Q: A tryptophan lies on a strand of the target, ESX-1 secretion-associated protein EspG1 from Actinomycetes, facing a 68-residue minibinder.

The target is: MTIIDRPLRMPRSVFLALWHGADLGKAPVVVEDTPMYLTEEGAAERAKRTRELLNELGEAADALRGTLKLLATARHEVYGWTDFGTHQEDNGAILVAATKPDAVRLITDAEFVQLDPVSPDELAACLVMAMPECPPAAVRVMRINREYYDNGGADPLAEEGGEADELRYLMRVPRDAVHQLHAAVRDGRGERRYSSPLSVIDLSGRGRVLSFQRTNGGEAQISVCPGNRASLIDAVNRALASLR

The binder starts as: MLSIDEIYRSLLSFVFYLPEDPDEWLEFRSKINRLIKEYKNADDKERKKLLKKMTKEIKKFYKKNVKK

Co-folded model of the target and the binder:
């Protein structure tokens, strides 16, 4: 199977038209596949743009088709999306899909899809390096019992009371953006399994925080740490490894 | 009934209590985002209806995933 060998960018509507024309089933989860209600003029313009792209690609059109098939069948995926709240037009998503020896990164927003050939050995880095930039917050690593966090620290004997109060304070800081990251795998039968979510929170004036939840001894714990790139890459790699 | 600003803040609030299935979150998020787009183009009467609908969807999602 041959995939594209250089970056390719197209309108999102053209990507979805190519996807559905190739009969590949459901589009990648990060590409919002809303029903396309177009006027006759809009449908004609989309068809024109699609023909123009395929004509420009020439022989590389087969590589694009191979790239779409990779996206539909990839054995390993890492992906995420970003919400900016009131700046909804800036929302975007990233998917990195791989079946060795090939990998492709899909970056999308409200208007466009970009496809980048990438290394199948660097999935988490490819995801994290494409995220909007934000410096890490100056927060310490915290592990907090979820029940104590939810209950406002009412138990005066709880050793976690100070960290829970600190986290509650931090969670009241306005958020510039929230990102959610996942890993997924497909088995030999095409069955998809996915990791628990990783939350990445861009706090206004404070920076980026990584948060996730784990069950330890039957009790849920909230983990919080600075959201530097290395910590995000490590967390995504661990999420992918958990699916083996 | 939530204001439009409270709806925006609600979308950013789900950080510890996300569904295990990412498609469930995406479907909820997409529905609210579509309603926000309709809200932006609506008159005052329709805006009130849209806020009520978005509030209902947010409370339903919250109850399912946060309060159980």
């Amino acid at each position: 199977m041959t995939i594209i060998d250089r970056p390719l960018r197209m309108p999102r509507s053209v990507f979805l038209a190519l996807w559905h024309g190739a009969d590949l089933g459901k589009a990648p989860v990060v590409v919002e596949d809303t029903p396309m209600y177009l006027t006759e003029e809009g449908a004609a313009e989309r068809a024109k743009r699609t023909r123009e792209l395929l004509n420009e690609l020439g022989e590389a059109a087969d590589a694009l088709r191979g790239t779409l098939k990779l996206l539909a069948t990839a054995r390993h995926e890492v992906y995420g999306w970003t919400d900016f709240g009131t700046h909804q037009e800036d929302n975007g998503a990233i998917l990195v899909a791989a079946t060795k020896p090939d990998a492709v990164r899909l970056i999308t927003d409200a208007e466009f899809v970009q496809l980048d050939p990438v290394s199948p050995d660097e999935l988490a880095a490819c995801l994290v390096m494409a995220m909007p930039e934000c410096p890490p917050a100056a927060v310490r690593v915290m592990r907090i019992n979820r029940e104590y966090y939810d209950n406002g620290g009412a138990d005066p004997l709880a050793e976690e009371g100070g960290e829970a109060d600190e986290l509650r304070y931090l969670m009241r800081v306005p958020r510039d953006a929230v990102h959610q990251l996942h890993a997924a795998v497909r088995d030999g039968r095409g069955e998809r399994r996915y990791s628990s979510p990783l939350s990445v929170i861009d706090l206004s004036g404070r920076g980026r925080v990584l948060s996730f939840q784990r069950t330890n001894g039957g009790e849920a714990q909230i983990s919080v740490c600075p959201g530097n790139r290395a910590s995000l890459i490590d967390a995504v790699n661990r999420a992918l490894a958990s699916l083996r | 009934m939530l204001s439009i600003d409270e709806i925006y803040r609600s979308l950013l609030s789900f950080v510890f209590y996300l569904p295990e299935d990412p498609d469930e979150w995406l479907e909820f998020r997409s529905k609210i985002n579509r309603l926000i787009k309709e809200y932006k183009n609506a008159d005052d009467k329709e805006r009130k209806k849209l806020l009520k609908k978005m509030t209902k969807e947010i409370k339903k999602f919250y109850k399912k995933n946060v309060k159980k």

How does it sit?

A: That tryptophan, target W81, meets the binder's second helix, while the loop between the first and second helices lies across neighboring strands. Every structure and binding outcome here is computed, with no experiment behind it.

Q: Binder L26, in the second helix, rests against target V29. Is the L26Q mutant predicted to bind better or worse than the starting design?

A: Better, so it becomes the running best. The glutamine lies against target W81 and hydrogen-bonds to it. It probably helps by offering a polar group to the tryptophan, which leucine cannot do.

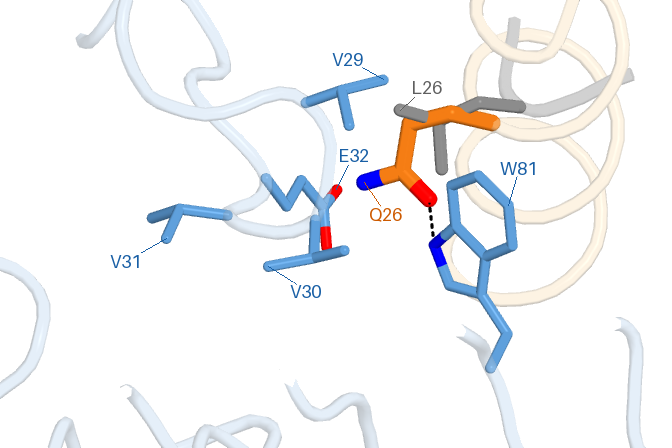
L26Q near target V29 and W81, with the old side chain gray, the new one orange and target residues blue. Each close-up shows one of several predicted models, with close polar atoms joined by dashes; the description keeps to bonds found in a majority of the models.

Q: Binder D23 forms a salt bridge with target K26. Is D23G expected to retain less affinity than the running best?

A: No, about the same, and the edit is not kept. Glycine gives up the bridge and only grazes target V29, so this charge pair seems dispensable.

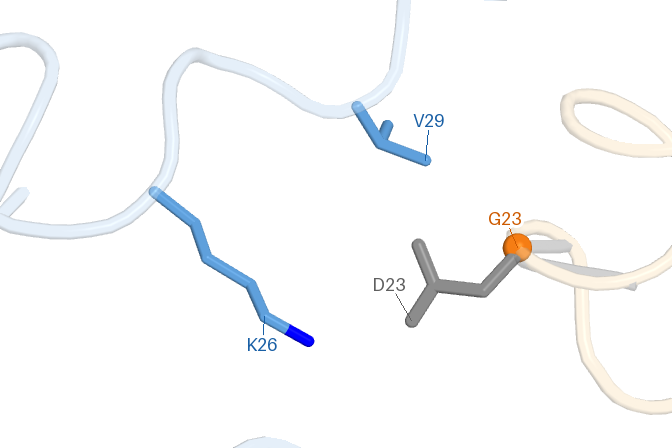
D23G beside target K26 and V29.

Q: Binder R29, also in the second helix, lies against target W81, hydrogen-bonds to the backbone of T82 and forms a salt bridge with D83. Does R29W reduce predicted binding?

A: Yes, greatly. The mutant cannot be placed on the target with any confidence, so there are no new contacts to describe. Tryptophan presumably cannot replace arginine's positive charge and flexible reach.

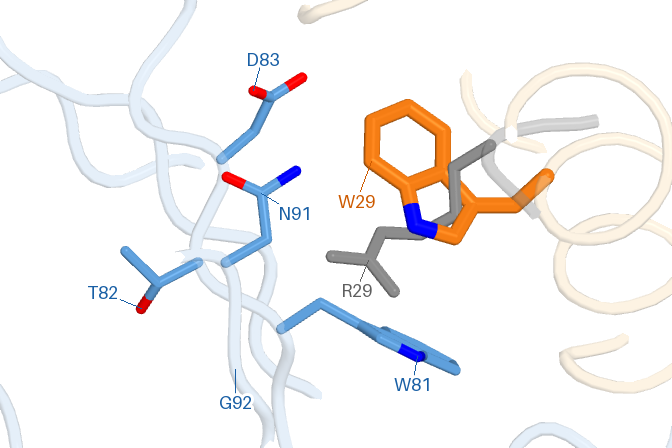
R29W with target W81, T82 and D83.

Q: Binder D21, in the loop, touches target Y194 and hydrogen-bonds to it. Where does D21E land relative to the running best?

A: Below it in predicted binding. Glutamate keeps the hydrogen bond but no longer nestles against the tyrosine. With the charge unchanged, the extra length may simply fit less well.

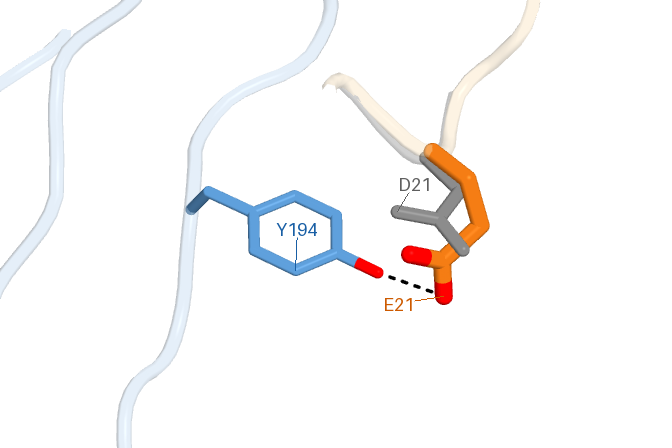
D21E beside target Y194.

Q: Binder K40, far along the second helix, only brushes target Q88. Does K40N compromise modelled recognition of the target?

A: No, recognition is essentially unaffected, and the running best stands. Asparagine makes no lasting contact, but the lysine apparently offered little to lose.

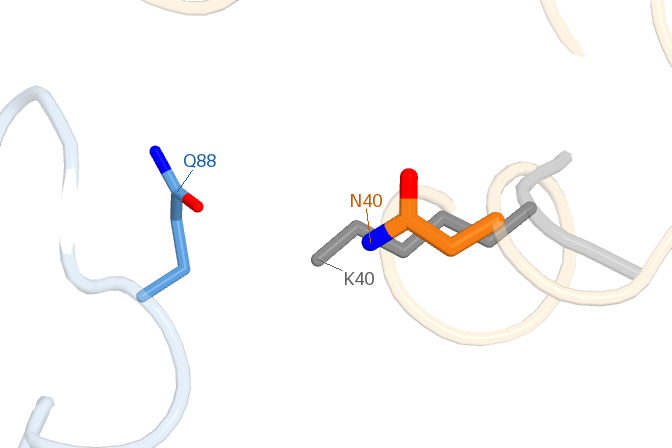
K40N near target Q88.

Q: Binder Y17, in the loop, leans on target R146 and hydrogen-bonds to D150. In what direction, if any, would Y17F move predicted binding?

A: Downward. The ring still meets R146, but without its hydroxyl the bond to D150 is gone. The backbone bond from binder F16 to target Q213 also disappears. This charged patch seems to want a polar partner.

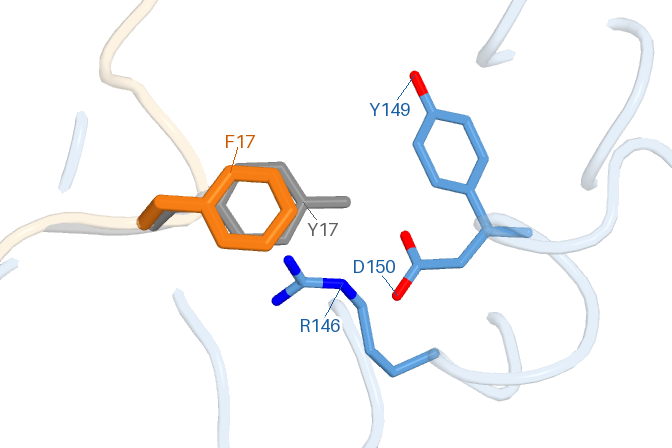
Y17F with target R146, Y149 and D150.

Q: Binder F16 sits among target Y149, L167, M171 and I222, binder L18 touches target Q180 and P197, and binder Q26 bonds to target W81. Would F16Y, L18R and Q26M together be predicted to bind better or worse than the running best?

A: Far worse. The new tyrosine hydrogen-bonds to target S211 but leaves L167 and M171, and the arginine only skims S196. Methionine touches target V29, V30 and W81 without the hydrogen bond. A hydroxyl may be unwelcome in that greasy pocket, but any of these edits could be responsible.

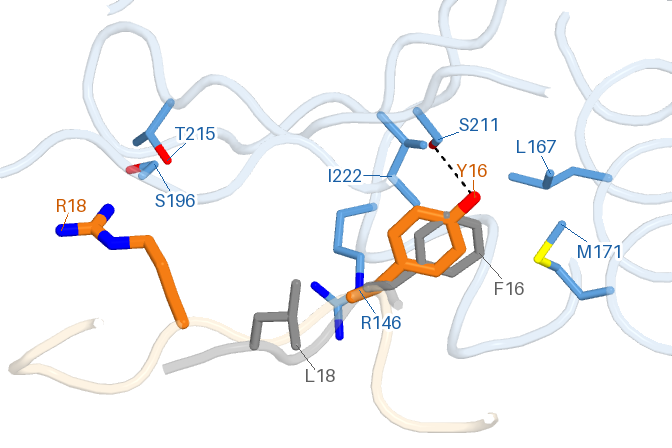
F16Y and L18R with target L167, M171, S196, S211 and I222.

Q: Binder P22 begins the second helix amid target Y79, W81, H182 and Y194. Is P22E expected to retain less affinity than the running best?

A: Yes, much less. Glutamate gains a salt bridge to target R192 and hydrogen bonds to Y79 and Y194, yet loses W81 and H182. Proline's compact ring probably suits this aromatic cluster and steadies the start of the helix, which the new polar contacts do not make up for.

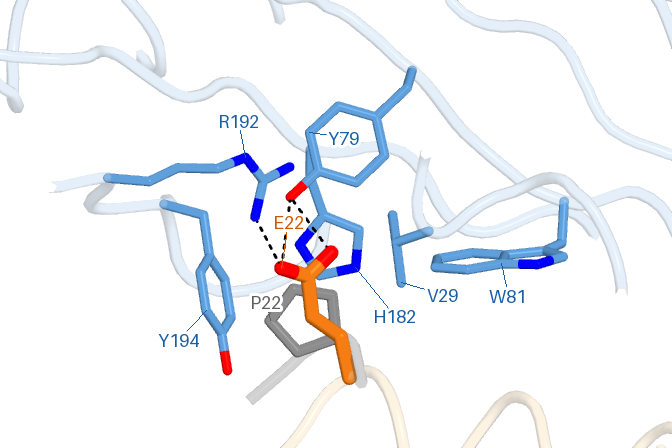
P22E with target Y79, W81, H182, R192 and Y194.

Q: Binder Y17 meets target R146 and D150, and binder L18 meets target Q180 and P197. Binder W25 lies against target W81 and Q180, hydrogen-bonding to the latter. Does combining Y17E, L18Q and W25N reduce predicted binding?

A: Yes, it does. The glutamate hardly reaches R146, and the asparagine keeps W81 but loses Q180. The glutamine adds hydrogen bonds to target Q180 and S199. Trading large rings and a leucine for polar side chains may bury too little surface, though the edits cannot be separated.

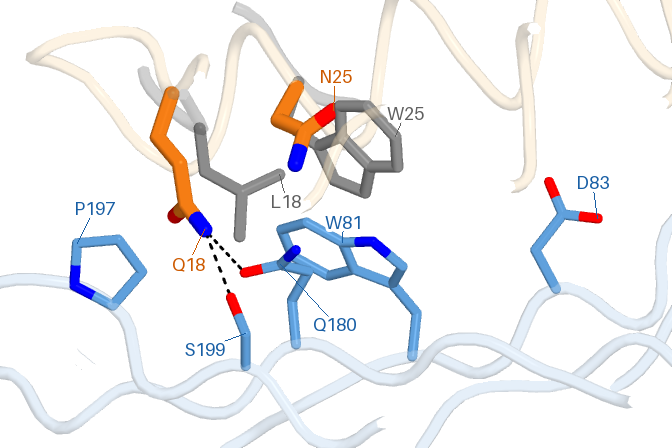
L18Q and W25N with target W81, Q180, P197 and S199.

Q: Binder R29 engages target W81, T82 and D83. Where does R29G land relative to the running best?

A: Far below it in predicted binding, again without a reliable placement on the target. Since removing the side chain is also so costly, the likely problem with tryptophan was the loss of arginine's interactions, beyond any crowding. Glycine may loosen the helix too.

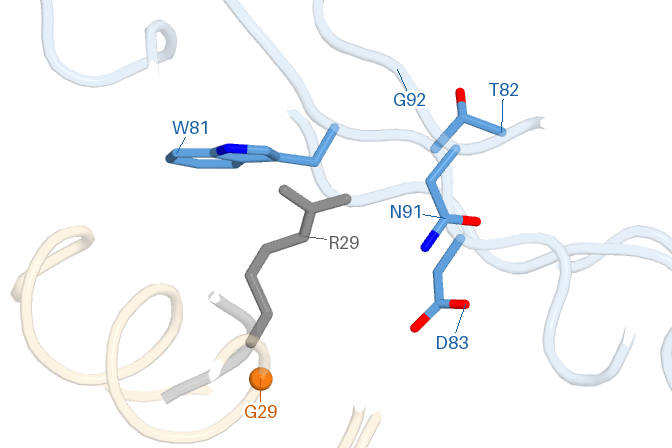
R29G with target W81, T82 and D83.

Q: In the binder's first helix, Y8 touches target Q88, while L12 covers target D83, F84, G85, R175 and V178. Binder L18 rests on target Q180 and P197. Do Y8K, L12I and L18Y together compromise modelled recognition?

A: No, recognition improves, and this mutant becomes the running best. Lysine keeps Q88, tyrosine keeps Q180 and P197, and isoleucine keeps all but F84, including a backbone bond to R175. Binder L11 now reaches target D83, and binder V15 reaches target R175. The fit may be snugger, but these small shifts do not single out an edit.

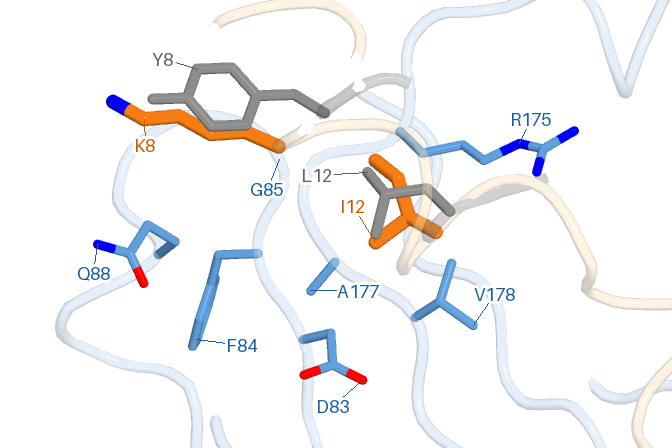
L12I and Y8K with target D83, G85, Q88, R175 and V178.

Q: Binder V15, in the loop, tucks against target R175, V178 and I201, with a backbone bond to S199. In what direction, if any, would V15I move predicted binding?

A: Downward. Isoleucine keeps those contacts and adds target M171, so the contacts alone do not explain the drop. The space may be too tight for another carbon.

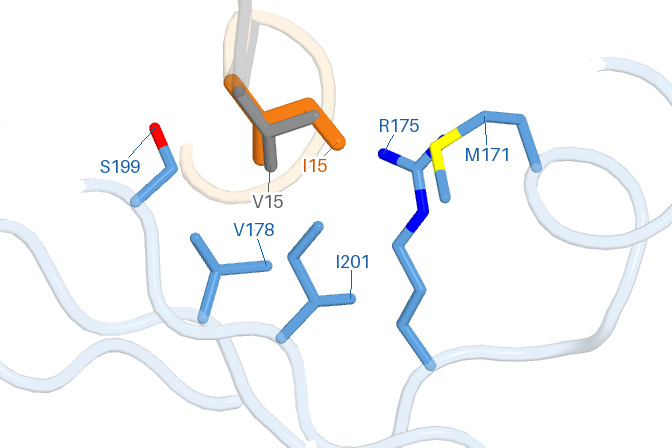
V15I with target M171, R175, V178, S199 and I201.

Q: Binder I12 covers target D83, G85, R175 and V178. Would reverting it with I12L be predicted to bind better or worse than the running best?

A: Neither; it is about the same, and isoleucine stays. Leucine adds target F84 and A177, while binder V15 loses target R175. Either side chain seems to serve, so the earlier gain probably owed more to Y8K, L18Y or both.

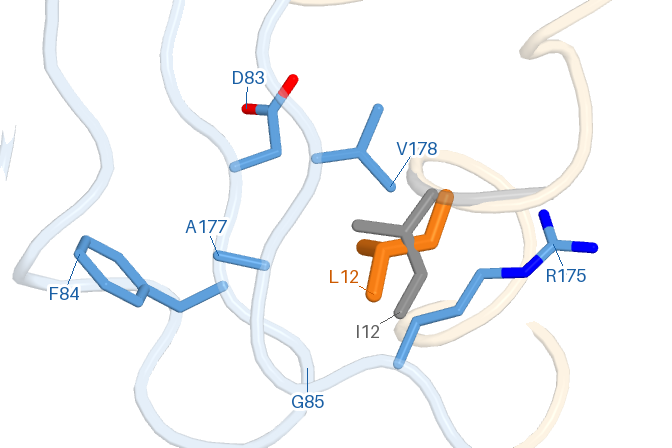
I12L with target F84, R175, A177 and V178.

Q: Binder Y17 still leans on target R146 and bonds to D150. Is Y17D expected to retain less affinity than the running best?

A: No, it retains about the same, and is not carried forward. Aspartate forms a salt bridge with R146, which plausibly compensates for the lost ring and hydroxyl. Phenylalanine made no polar link here, and neither did glutamate in its combined mutant.

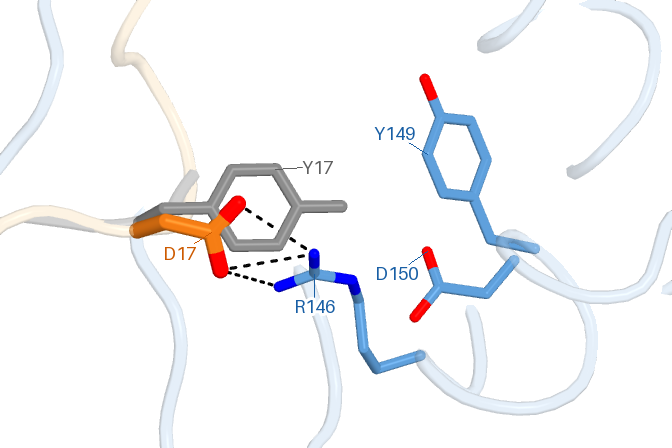
Y17D with target R146, Y149 and D150.

Q: Binder I12 lies by target R175 and V178, binder Y17 by target R146 and D150, and binder Y18 by target Q180 and P197. Does combining I12L, Y17D and Y18V reduce predicted binding?

A: No, binding holds, and the running best is unchanged. Leucine and aspartate repeat the contacts they made separately, and valine still touches Q180 and P197. Position 18 apparently does not need a ring in this setting.

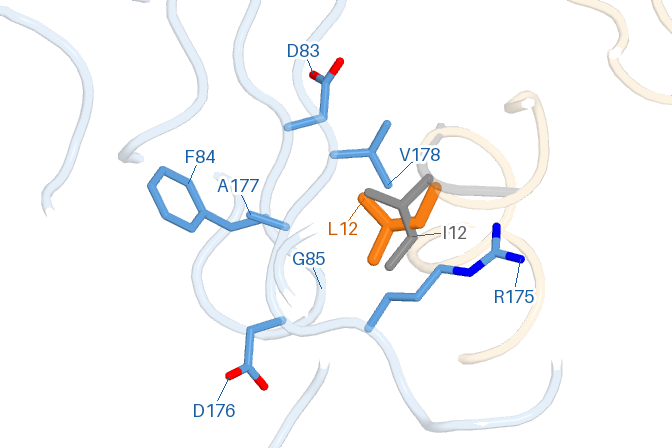
I12L with target D83, F84, G85, R175 and V178.

Q: Binder K8 touches target Q88, which binder I36 only grazes. Binder R29 contacts target W81 and D83 and now bonds to the backbones of both T82 and G92. Where does a mutant with K8R, R29N and I36L land relative to the running best?

A: Far below it in predicted binding. Neither the new arginine nor the asparagine holds a stable contact, and leucine still only grazes Q88. Binder L11 and I12 also lose target D83. Given the single edits at position 29, R29N is the main suspect, though it is not isolated here.

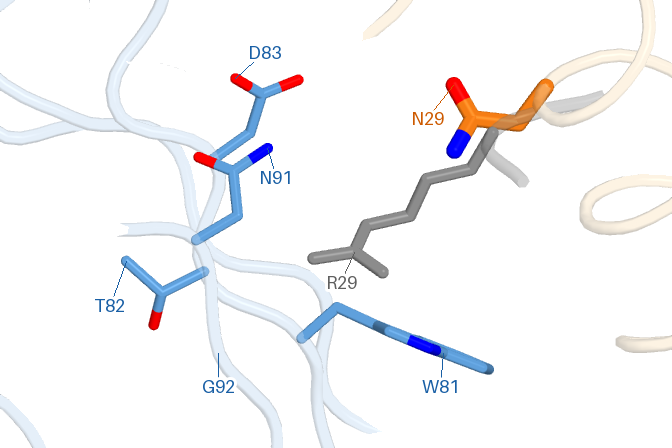
R29N with target W81, T82, D83 and G92.

Q: Binder K68, at the end of the chain, has no persistent contact with the target. Does K68R compromise modelled recognition?

A: No, recognition is about the same, and lysine stays. Arginine also finds no partner, as might be expected of a like-for-like swap away from the interface.

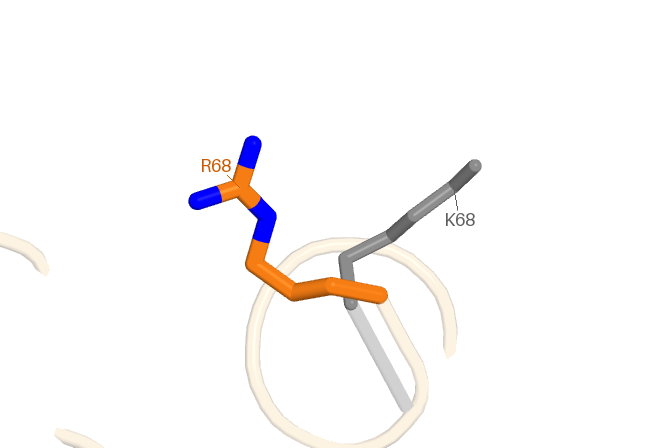
K68R, with no target residue close enough to be drawn.

Q: Binder D23 pairs with target K26, binder R29 engages target W81, T82, D83 and G92, and binder I36 brushes target Q88. In what direction, if any, would D23E, R29Y and I36L move predicted binding?

A: Sharply downward. Glutamate keeps the K26 bridge and adds a hydrogen bond to target Y194, while leucine changes little. Tyrosine hydrogen-bonds to D83 but loses the salt bridge, the backbone bonds and W81. Losing arginine is again the likeliest cause, although the other edits may contribute.

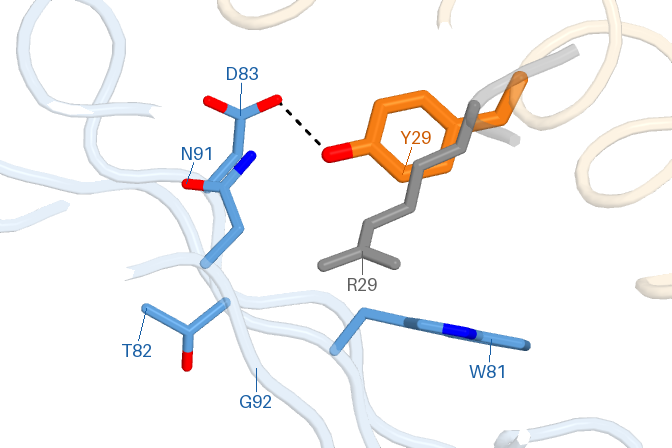
R29Y with target W81, T82, D83 and G92.

Q: Which design is best overall?

A: The one carrying Y8K, L12I, L18Y and L26Q. It is predicted to bind far better than the start, with a confidently modelled interface.

Its sequence is: MLSIDEIKRSLISFVFYYPEDPDEWQEFRSKINRLIKEYKNADDKERKKLLKKMTKEIKKFYKKNVKK

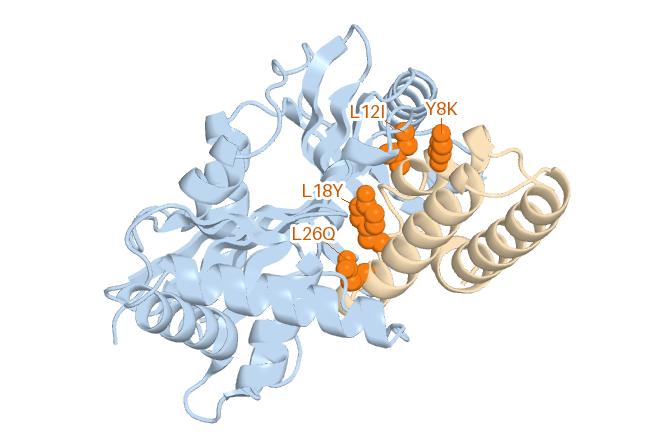
The final complex, with the target pale blue, the binder pale orange and side chains that differ from the start as orange spheres.

Q: What does this target want from a binder?

A: The predictions favor a binder built around target W81 and D83. Arginine at binder position 29 pairs with D83 and bonds to nearby backbone, proline at 22 fits the aromatic cluster, and glutamine at 26 hydrogen-bonds to W81.

In the binder's loop, they favor valine at 15, aspartate over glutamate at 21, and a side chain at 17 that makes a polar link to target R146 or D150, as tyrosine and aspartate do. Binder F16 in its hydrophobic pocket and W25 beside target W81 look worth keeping, though both were changed only alongside other edits. Binder position 12 accepts leucine or isoleucine, 18 accommodates tyrosine or valine, and 23, 40 and 68 tolerate the single edits tried.

The predictions argue against replacing binder R29, enlarging binder V15, leaving position 17 without a polar link, or giving up the proline's close fit for extra charged contacts.